User: The target is the TipAS antibiotic-recognition domain-containing protein from Pediococcus acidilactici.

Target sequence: MEVANQHYLALSEAQLQKADALEKELGTLLREALTQNSDATTAAIFTAHQEWLKIMVGKQYSPAYHQNLAQMYQADERFQRHYDELAGQRGAGQLLSEVILTKLR

Starting antibody Fv, numbered sequentially along each chain: VH: EVQLQESGPGLVKPSETLSLTCTVSGFSFRRSAISWVRQPPGKGLEWLGVMLIFFLEVYNSVFKSRLTISKDNSKNQVSLKLSSVTAADTAVYYCARFNRDKRSFSYWGQGTLVTVSS VL: DIVLTQSPDSLAVSLGERATINCRASESVDDGDYNIFHWFQQKPGQPPKLLIYRTSIRASGIPDRFSGSGSRTDFTLTISSLQAEDVAVYYCHQENNGLMTFGGGTKVEIK

Here is the predicted structure of the unmutated complex.
């Protein structure tokens, strides 16, 4: 957590813009998946979230870190609401956590 | 142009909760790191905490048990709640926004005085 | 947490003379990726204003009579030729992994 704080503060505007673009893409993909899911959409959701997370936490990223984060998403309504708002539809945060946990085991 | 404005009640009774809002305008709020700093009359600057993003908060350990900082992206607002206030919490309260080029909080609001008095 | 200790608490300097303000950190402050050291100026009734960032870089619009120096635990703000408009309280400041601290302040006055 301490390393993540200093890493976030050191991000460039270009890196933040890329992170914002990935979140917008993720919102679109999650909305599509809630309506009509596919293996391609599921893979794209995972890839978009993984790339976003690599920007946000840098060298702290690992599959285990990603799994722990997805489990925390299931327990914390702030994360659920964040992704539901990005997608414009309830259930997006839960779907995201399920995709991550399924993909990583 | 980045602008910050603090707002909230100027008078709070002892033992109650101080509640303030920082409204941020300018190009980007969602990724803004917002810090709260206070200054008791005639005293120095005292950092309270920072909201980096909606789920990354860092608090001054002295205040951590009484302090909550939260962020509402839909309103471009960061909120401060300080519970169980005493006269020692009387201060001008500032919010400040992080400038990544300088790695410094260089955008400050004008501050709002909160007096804790019965 | 890193404690910043400023000296002196107050300083009276004649117009045109040099003012020197010191700040000592309780731990090494490295101006690399994670420990960032700055100076702020605060005039009465105003919010603090960034003066010097990353130890030695003047913020936009700050006159070249202001300079900063130092490393590790010892930092100095110098005003080479004090002007009337420089009457203010000066604070050192550092950030380490989102945790921030200020020095106690140095009040600069005209002698």
């Amino acid at each position: 957590m301490e390393v993540a704080n200093q890493h976030y503060l050191a991000l460039s505007e270009a890196q933040l813009q890329k992170a914002d673009a990935l979140e917008k893409e993720l919102g679109t993909l999650l909305r599509e998946a809630l309506t009509q899911n596919s293996d391609a959409t599921t893979a794209a959701i995972f890839t978009a979230h993984q790339e976003w997370l690599k920007i946000m936490v840098g060298k702290q990223y690992s599959p285990a870190y990603h799994q722990n984060l997805a489990q925390m998403y299931q327990a914390d309504e702030r994360f659920q609401r964040h992704y539901d708002e990005l997608a414009g539809q309830r259930g997006a945060g839960q779907l995201l956590s399920e995709v991550i946990l399924t993909k990583l085991r | 142009e980045v602008q910050l404005q603090e707002s909230g009640p100027g008078l709070v009774k002892p033992s109650e909760t101080l509640s303030l809002t920082c409204t941020v305008s300018g190009f980007s709020f969602r990724r803004s790191a917002i810090s709260w700093v206070r200054q008791p009359p005639g005293k120095g600057l005292e950092w309270l905490g920072v909201m980096l993003i909606f789920f990354l908060e860092v608090y001054n350990s002295v205040f951590k048990s009484r302090l909550t900082i939260s962020k509402d992206n839909s309103k471009n607002q960061v909120s401060l709640k300080l519970s169980s206030v005493t006269a020692a919490d009387t201060a001008v309260y500032y919010c400040a926004r992080f400038n990544r080029d300088k790695r410094s909080f260089s955008y400050w609001g004008q501050g709002t005085l909160v007096t804790v008095s019965s | 947490d890193i404690v910043l200790t400023q000296s002196p608490d107050s300083l009276a300097v004649s117009l045109g003379e040099r003012a020197t303000i010191n700040c000592r950190a309780s731990e090494s402050v490295d101006d690399g990726d994670y420990n960032i050291f700055h100076w702020f100026q605060q005039k009465p009734g105003q919010p603090p204003k960034l003066l010097i960032y990353r130890t030695s870089i003047r913020a936009s619009g700050i006159p070249d009579r202001f300079s900063g120096s130092g490393s590790r635990t010892d930092f100095t703000l110098t005003i080479s030729s004090l002007q009337a408009e420089d009457v203010a309280v000066y604070y050192c400041h550092q950030e380490n992994n989102g945790l921030m601290t200020f020095g106690g302040g140095t009040k600069v006055e005209i002698k």

Expert: The structures and binding effects discussed here are predictions, not measurements.

User: Does the light-chain Asn96Tyr variant lose affinity for the target?

Expert: No, predicted affinity is preserved. Either side chain at this CDR-L3 position only grazes target Gln6. The parent sequence stays unchanged.

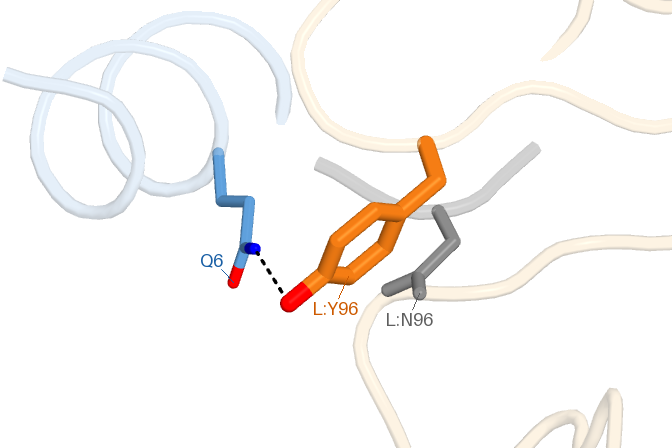
Light-chain Asn96Tyr beside target Gln6, with the old side chain gray, the new one orange and target residues blue. In every panel, a dashed line is a polar contact in that particular model; the description keeps to bonds found in a majority of the models.

User: True or false: light-chain Asn97Lys would cost the antibody some binding.

Expert: False; modelled binding is retained. This CDR-L3 residue loses its hydrogen bonds to the backbone of target Glu2 and Gln6 but still rests against both, suggesting those bonds are dispensable. The mutation is not kept.

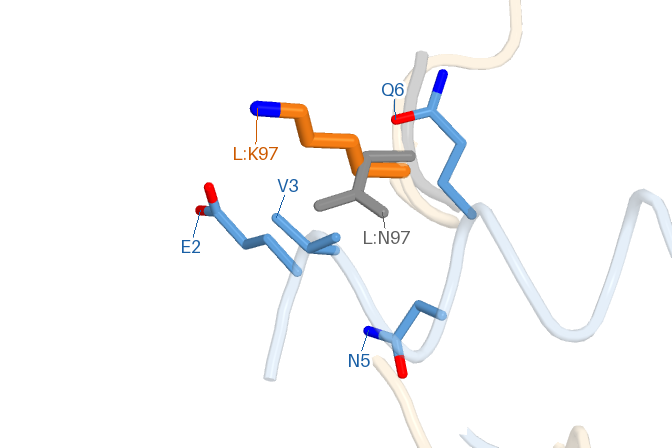
Light-chain Asn97Lys with target Glu2, Asn5 and Gln6.

User: Does heavy-chain Leu52Asn reduce affinity?

Expert: Yes, it sharply reduces predicted affinity, so leucine stays. In CDR-H2, it lies against target Asn5, Tyr8 and Leu9. The variant cannot be placed reliably, but a small polar amide plausibly suits this largely hydrophobic patch poorly.

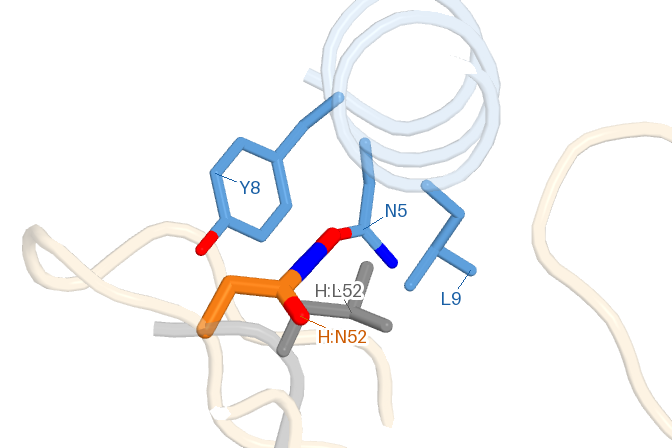
Heavy-chain Leu52Asn with target Asn5, Tyr8 and Leu9.

User: Is the light-chain Tyr34Gln variant predicted to bind more strongly?

Expert: No, it appears comparable. The CDR-L1 tyrosine leans on target Gln6, while glutamine makes no lasting contact, so the ring seems to contribute little. The parent sequence stands.

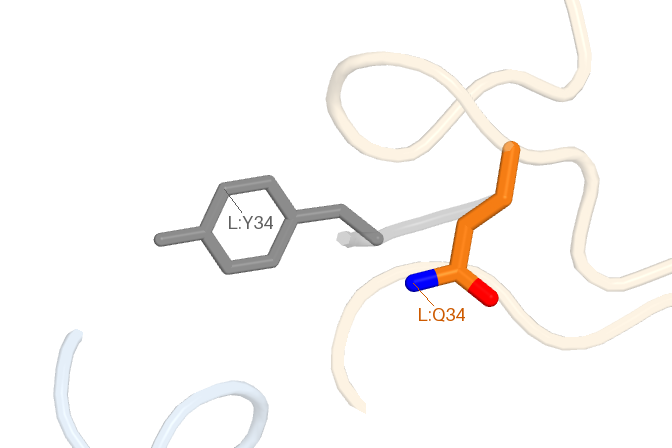
Light-chain Tyr34Gln, with the old binder overlaid on the new pose and no target residue close enough to draw.

User: Is heavy-chain Phe55Trp deleterious to binding?

Expert: No, it is predicted to be neutral. The larger CDR-H2 ring keeps contact with target Phe79 and also reaches target Trp52, without evident benefit. Phenylalanine stays.

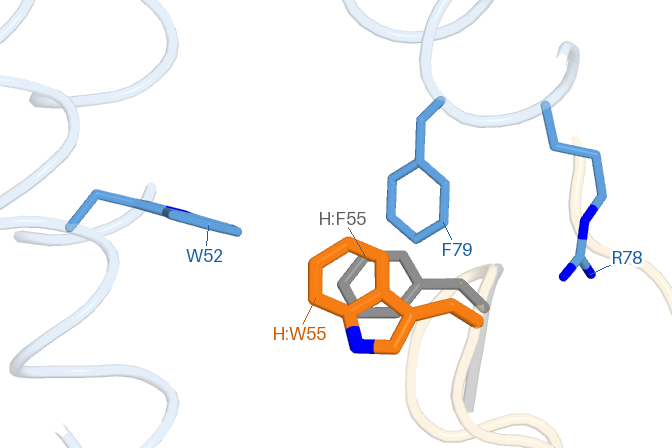
Heavy-chain Phe55Trp with target Trp52, Arg78 and Phe79.

User: Does the heavy-chain Arg31Tyr variant lose affinity?

Expert: No, it gains predicted affinity and becomes the parent sequence. The CDR-H1 arginine forms salt bridges with target Asp20 and Glu23. Tyrosine instead hydrogen-bonds to target Glu23 and Trp52 and adds packing against target Tyr8, Ala19 and Met56. A ring with a polar tip seems to suit this partly hydrophobic site better than a charge.

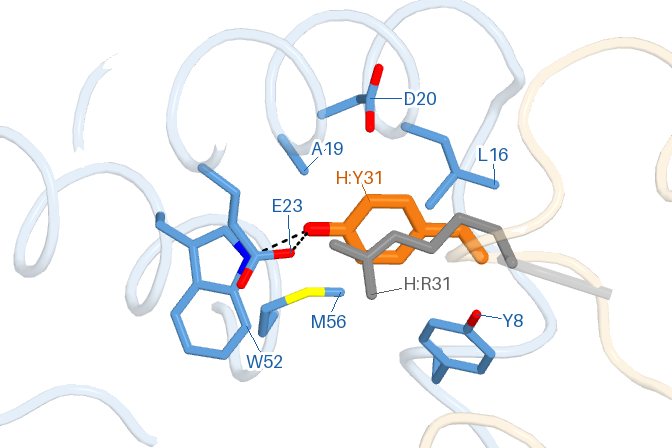
Heavy-chain Arg31Tyr with target Ala19, Asp20, Glu23, Trp52 and Met56.

User: True or false: heavy-chain Arg30Tyr and Leu56Met with light-chain Tyr34Phe would cost some binding.

Expert: False; computed binding is retained. Heavy-chain position 30 trades salt bridges with target Asp20 and Glu23 for a hydrogen bond to target His82. Heavy-chain position 56 shifts from target Met1 to Ala4, Asn5 and Tyr8, while light-chain Phe34 still meets target Gln6. Gains and losses may cancel, and none of the mutations is kept.

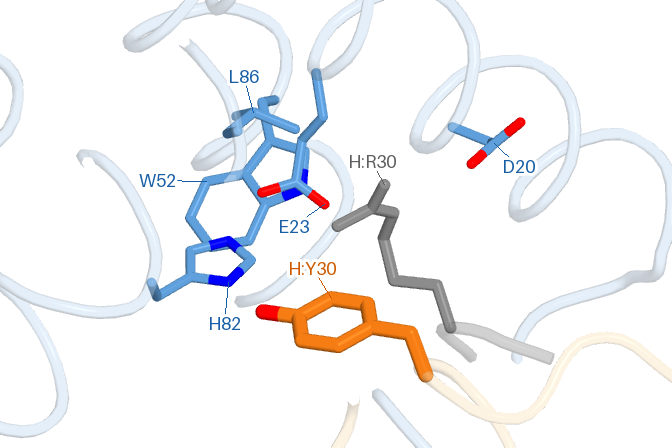
Heavy-chain Arg30Tyr with target Asp20, Glu23 and His82.

User: Does heavy-chain Phe54Tyr reduce affinity?

Expert: No, it leaves predicted affinity as is. The CDR-H2 ring stays against target His82 and gives up target Arg78 and Phe79 at no apparent cost. The parent sequence is unchanged.

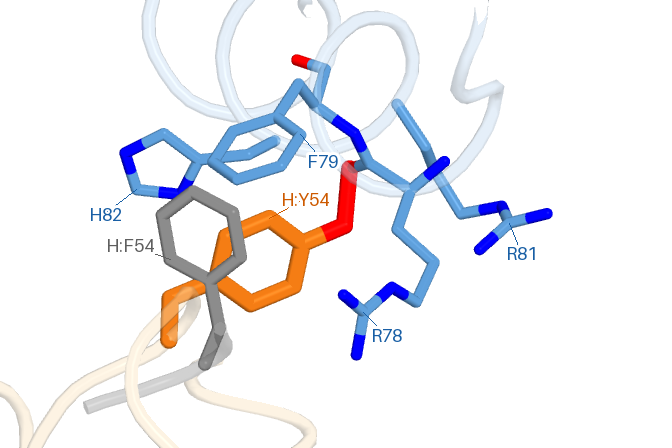
Heavy-chain Phe54Tyr with target Arg78, Phe79 and His82.

User: Is a variant combining heavy-chain Ala33Gly and Phe55Lys with light-chain Tyr34Glu predicted to bind more strongly?

Expert: No, it is predicted to bind far more weakly and is dropped. No reliable pose emerges. Heavy-chain position 55 loses the ring that meets target Trp52 and Phe79, glycine may loosen CDR-H1, and glutamate puts a charge where tyrosine meets target Gln6. No single mutation can be blamed.

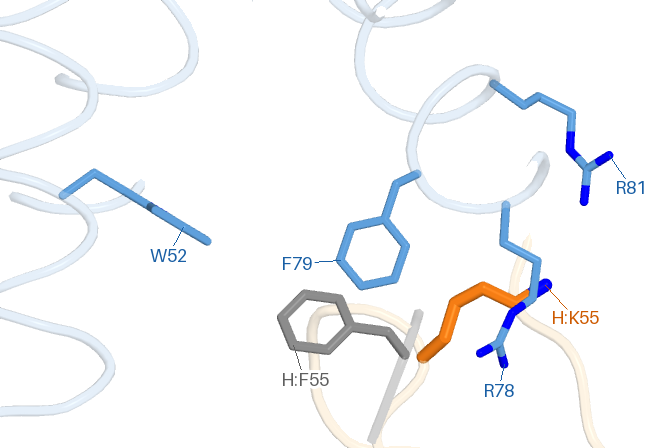
Heavy-chain Phe55Lys overlaid on the parent's pose, with target Trp52, Arg78, Phe79 and Arg81.

User: Is heavy-chain Arg100Asn deleterious to binding?

Expert: No; it is predicted to be advantageous and joins the parent sequence. The CDR-H3 arginine hydrogen-bonds to the backbone of target Tyr8 and Leu9. Asparagine bonds to the backbone of target Tyr8 and Leu11 and adds a backbone hydrogen bond with target Glu13. The shorter amide may fit this stretch more closely. Heavy-chain Ser28 also gains a hydrogen bond to target Asp20.

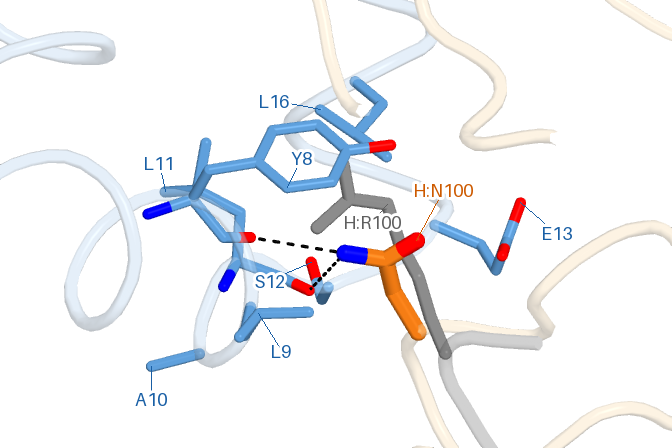
Heavy-chain Arg100Asn with target Tyr8, Leu9, Leu11 and Glu13.

User: Does the heavy-chain Tyr31Lys variant lose affinity?

Expert: Yes, predicted affinity falls, so tyrosine stays. Lysine forms a salt bridge with target Glu23 but loses target Ala19, Trp52 and Met56. As with arginine, charge pairing seems a poor substitute for the ring's contacts.

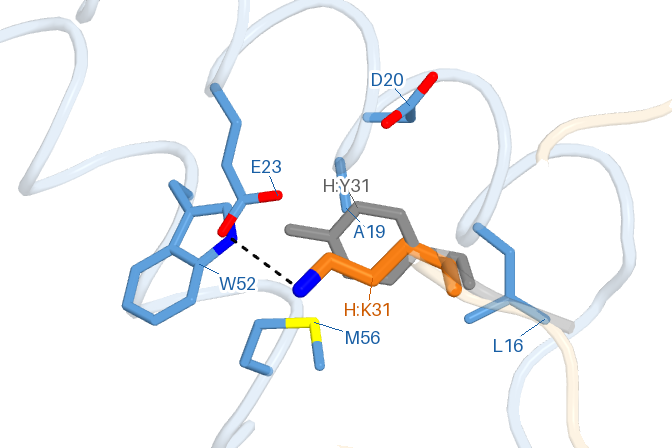
Heavy-chain Tyr31Lys with target Ala19, Glu23, Trp52 and Met56.

User: True or false: heavy-chain Ser28Trp would cost some binding.

Expert: False; binding is expected to hold. This CDR-H1 position exchanges its hydrogen bond to target Asp20 for added packing against target Gln17, apparently an even trade. The mutation is not adopted.

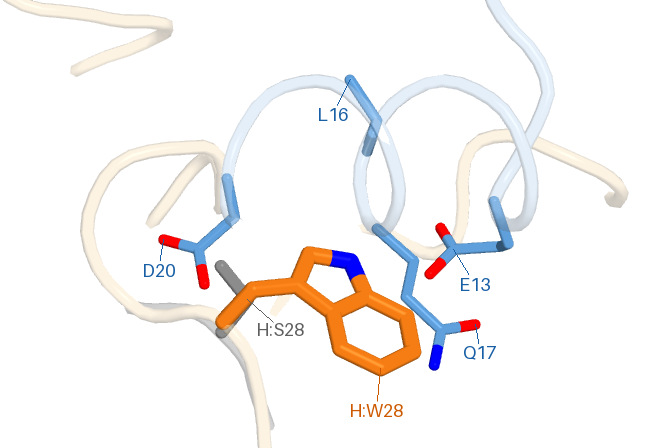
Heavy-chain Ser28Trp with target Gln17 and Asp20.

User: Does light-chain Tyr34Ser reduce affinity?

Expert: No, modelled affinity is about the same. Like glutamine, serine loses steady contact with target Gln6, again suggesting a peripheral role. The parent sequence stands.

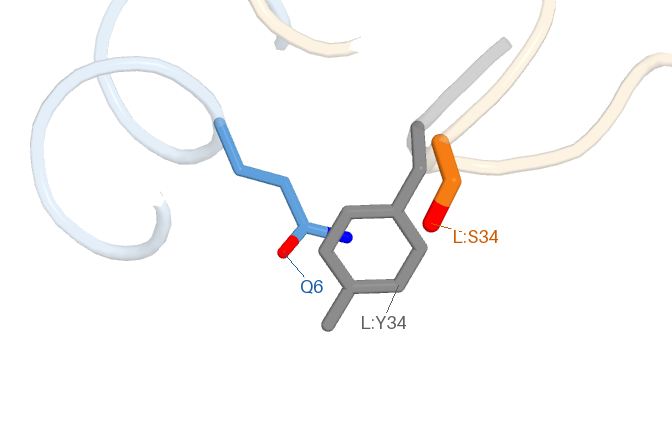
Light-chain Tyr34Ser with target Gln6.

User: Is a variant with heavy-chain Tyr31Arg, Phe54Val and Arg97Tyr predicted to bind more strongly?

Expert: No, its predicted binding is much weaker, and it is discarded. Heavy-chain Arg31 pairs with target Glu13, abandoning most of tyrosine's contacts. Heavy-chain Val54 misses target Trp52, and heavy-chain Tyr97 in CDR-H3 replaces a salt bridge to target Glu13 with a hydrogen bond. Earlier variants implicate the loss of heavy-chain Tyr31, but its share here is unknown.

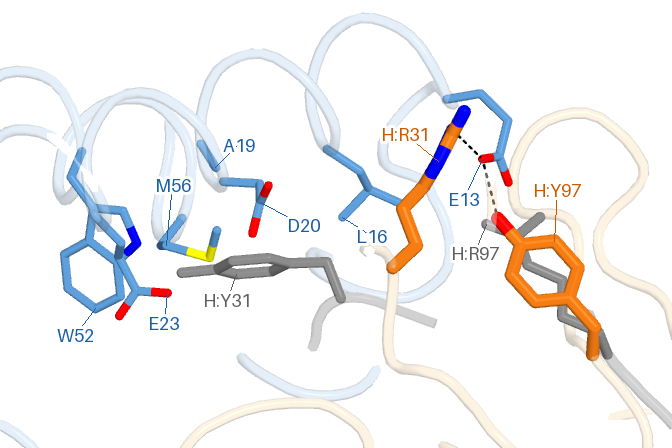
Heavy-chain Tyr31Arg and Arg97Tyr with target Glu13, Leu16, Glu23 and Trp52.

User: Are heavy-chain Ser28Pro, Leu52Phe and Leu56Asn together deleterious to binding?

Expert: No; they are predicted to be advantageous, and all three enter the parent sequence. Heavy-chain Pro28 rests on target Asp20 without serine's hydrogen bond. Heavy-chain Phe52 reaches target Leu9 as well as Asn5 and Tyr8, and heavy-chain Asn56 swaps contact with target Ala4 for a hydrogen bond to target Asn5. Fuller packing and the new bond may help, but the credit belongs to the set.

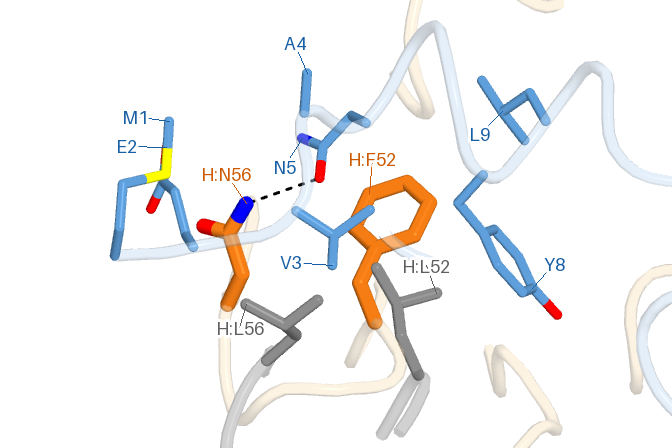
Heavy-chain Leu52Phe and Leu56Asn with target Ala4, Asn5, Tyr8 and Leu9.

User: Does a variant with heavy-chain Phe52Tyr, Phe54Ile and Phe98Leu lose affinity?

Expert: Yes, computed affinity drops, so it is set aside. Heavy-chain Tyr52 keeps the same partners, but heavy-chain Ile54 loses target Val3, Trp52 and Met56, and heavy-chain Leu98 only brushes target Leu9. Lost aromatic packing is a plausible cause, though no mutation is isolated.

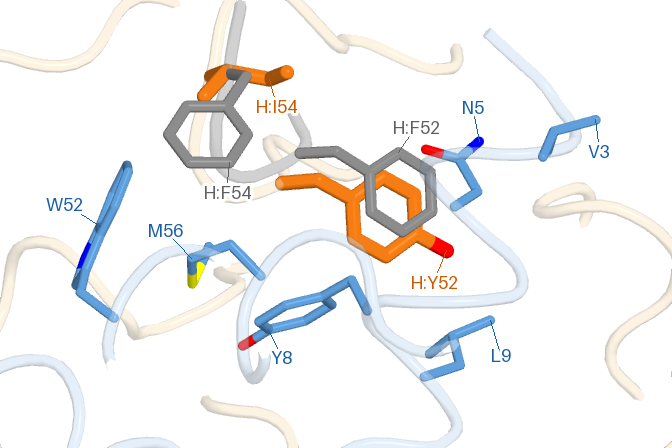
Heavy-chain Phe52Tyr and Phe54Ile with target Val3, Tyr8, Trp52 and Met56.

User: True or false: heavy-chain Ala33Ile would cost some binding.

Expert: False; predicted binding is retained. This CDR-H1 residue still touches target Tyr8 but loses its backbone hydrogen bond there. New contacts from heavy-chain Phe54 and Asn100 may compensate. Alanine stays.

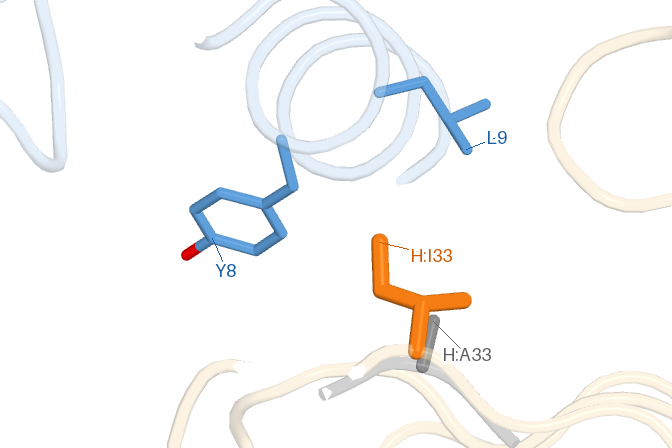
Heavy-chain Ala33Ile with target Tyr8 and Leu9.

User: Which design is best overall, and what does this target want from a binder?

Expert: The best carries heavy-chain Ser28Pro, Arg31Tyr, Leu52Phe, Leu56Asn and Arg100Asn. It is predicted to bind far better than the start, with moderate confidence in its modelled interface.

Final sequence: VH: EVQLQESGPGLVKPSETLSLTCTVSGFPFRYSAISWVRQPPGKGLEWLGVMFIFFNEVYNSVFKSRLTISKDNSKNQVSLKLSSVTAADTAVYYCARFNNDKRSFSYWGQGTLVTVSS VL: DIVLTQSPDSLAVSLGERATINCRASESVDDGDYNIFHWFQQKPGQPPKLLIYRTSIRASGIPDRFSGSGSRTDFTLTISSLQAEDVAVYYCHQENNGLMTFGGGTKVEIK

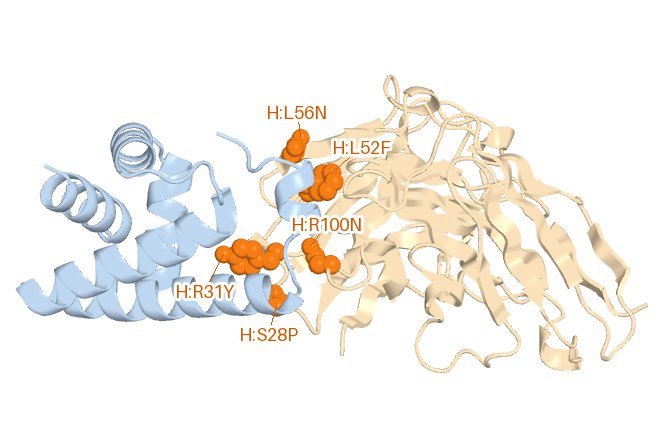
The final complex, with the target pale blue, the binder pale orange and the changed side chains as orange spheres.

The predictions favor an interface carried by the heavy chain. At heavy-chain position 31, they prefer tyrosine, packed among target Leu16, Ala19 and Met56 and hydrogen-bonded to target Glu23 and Trp52. At heavy-chain position 100, they prefer a short amide that bonds to the target backbone. Heavy-chain position 52 wants a hydrophobic side chain over target Tyr8 and Leu9, with phenylalanine favored in combination with heavy-chain Pro28 and Asn56.

They disfavor arginine or lysine at heavy-chain position 31, despite the nearby acidic residues, and asparagine at heavy-chain position 52. Keeping aromatic rings at heavy-chain positions 54, 55 and 98 looks prudent, though that evidence comes from combined mutations. Light-chain positions 34, 96 and 97 tolerate the single mutations tried but offer no predicted gain.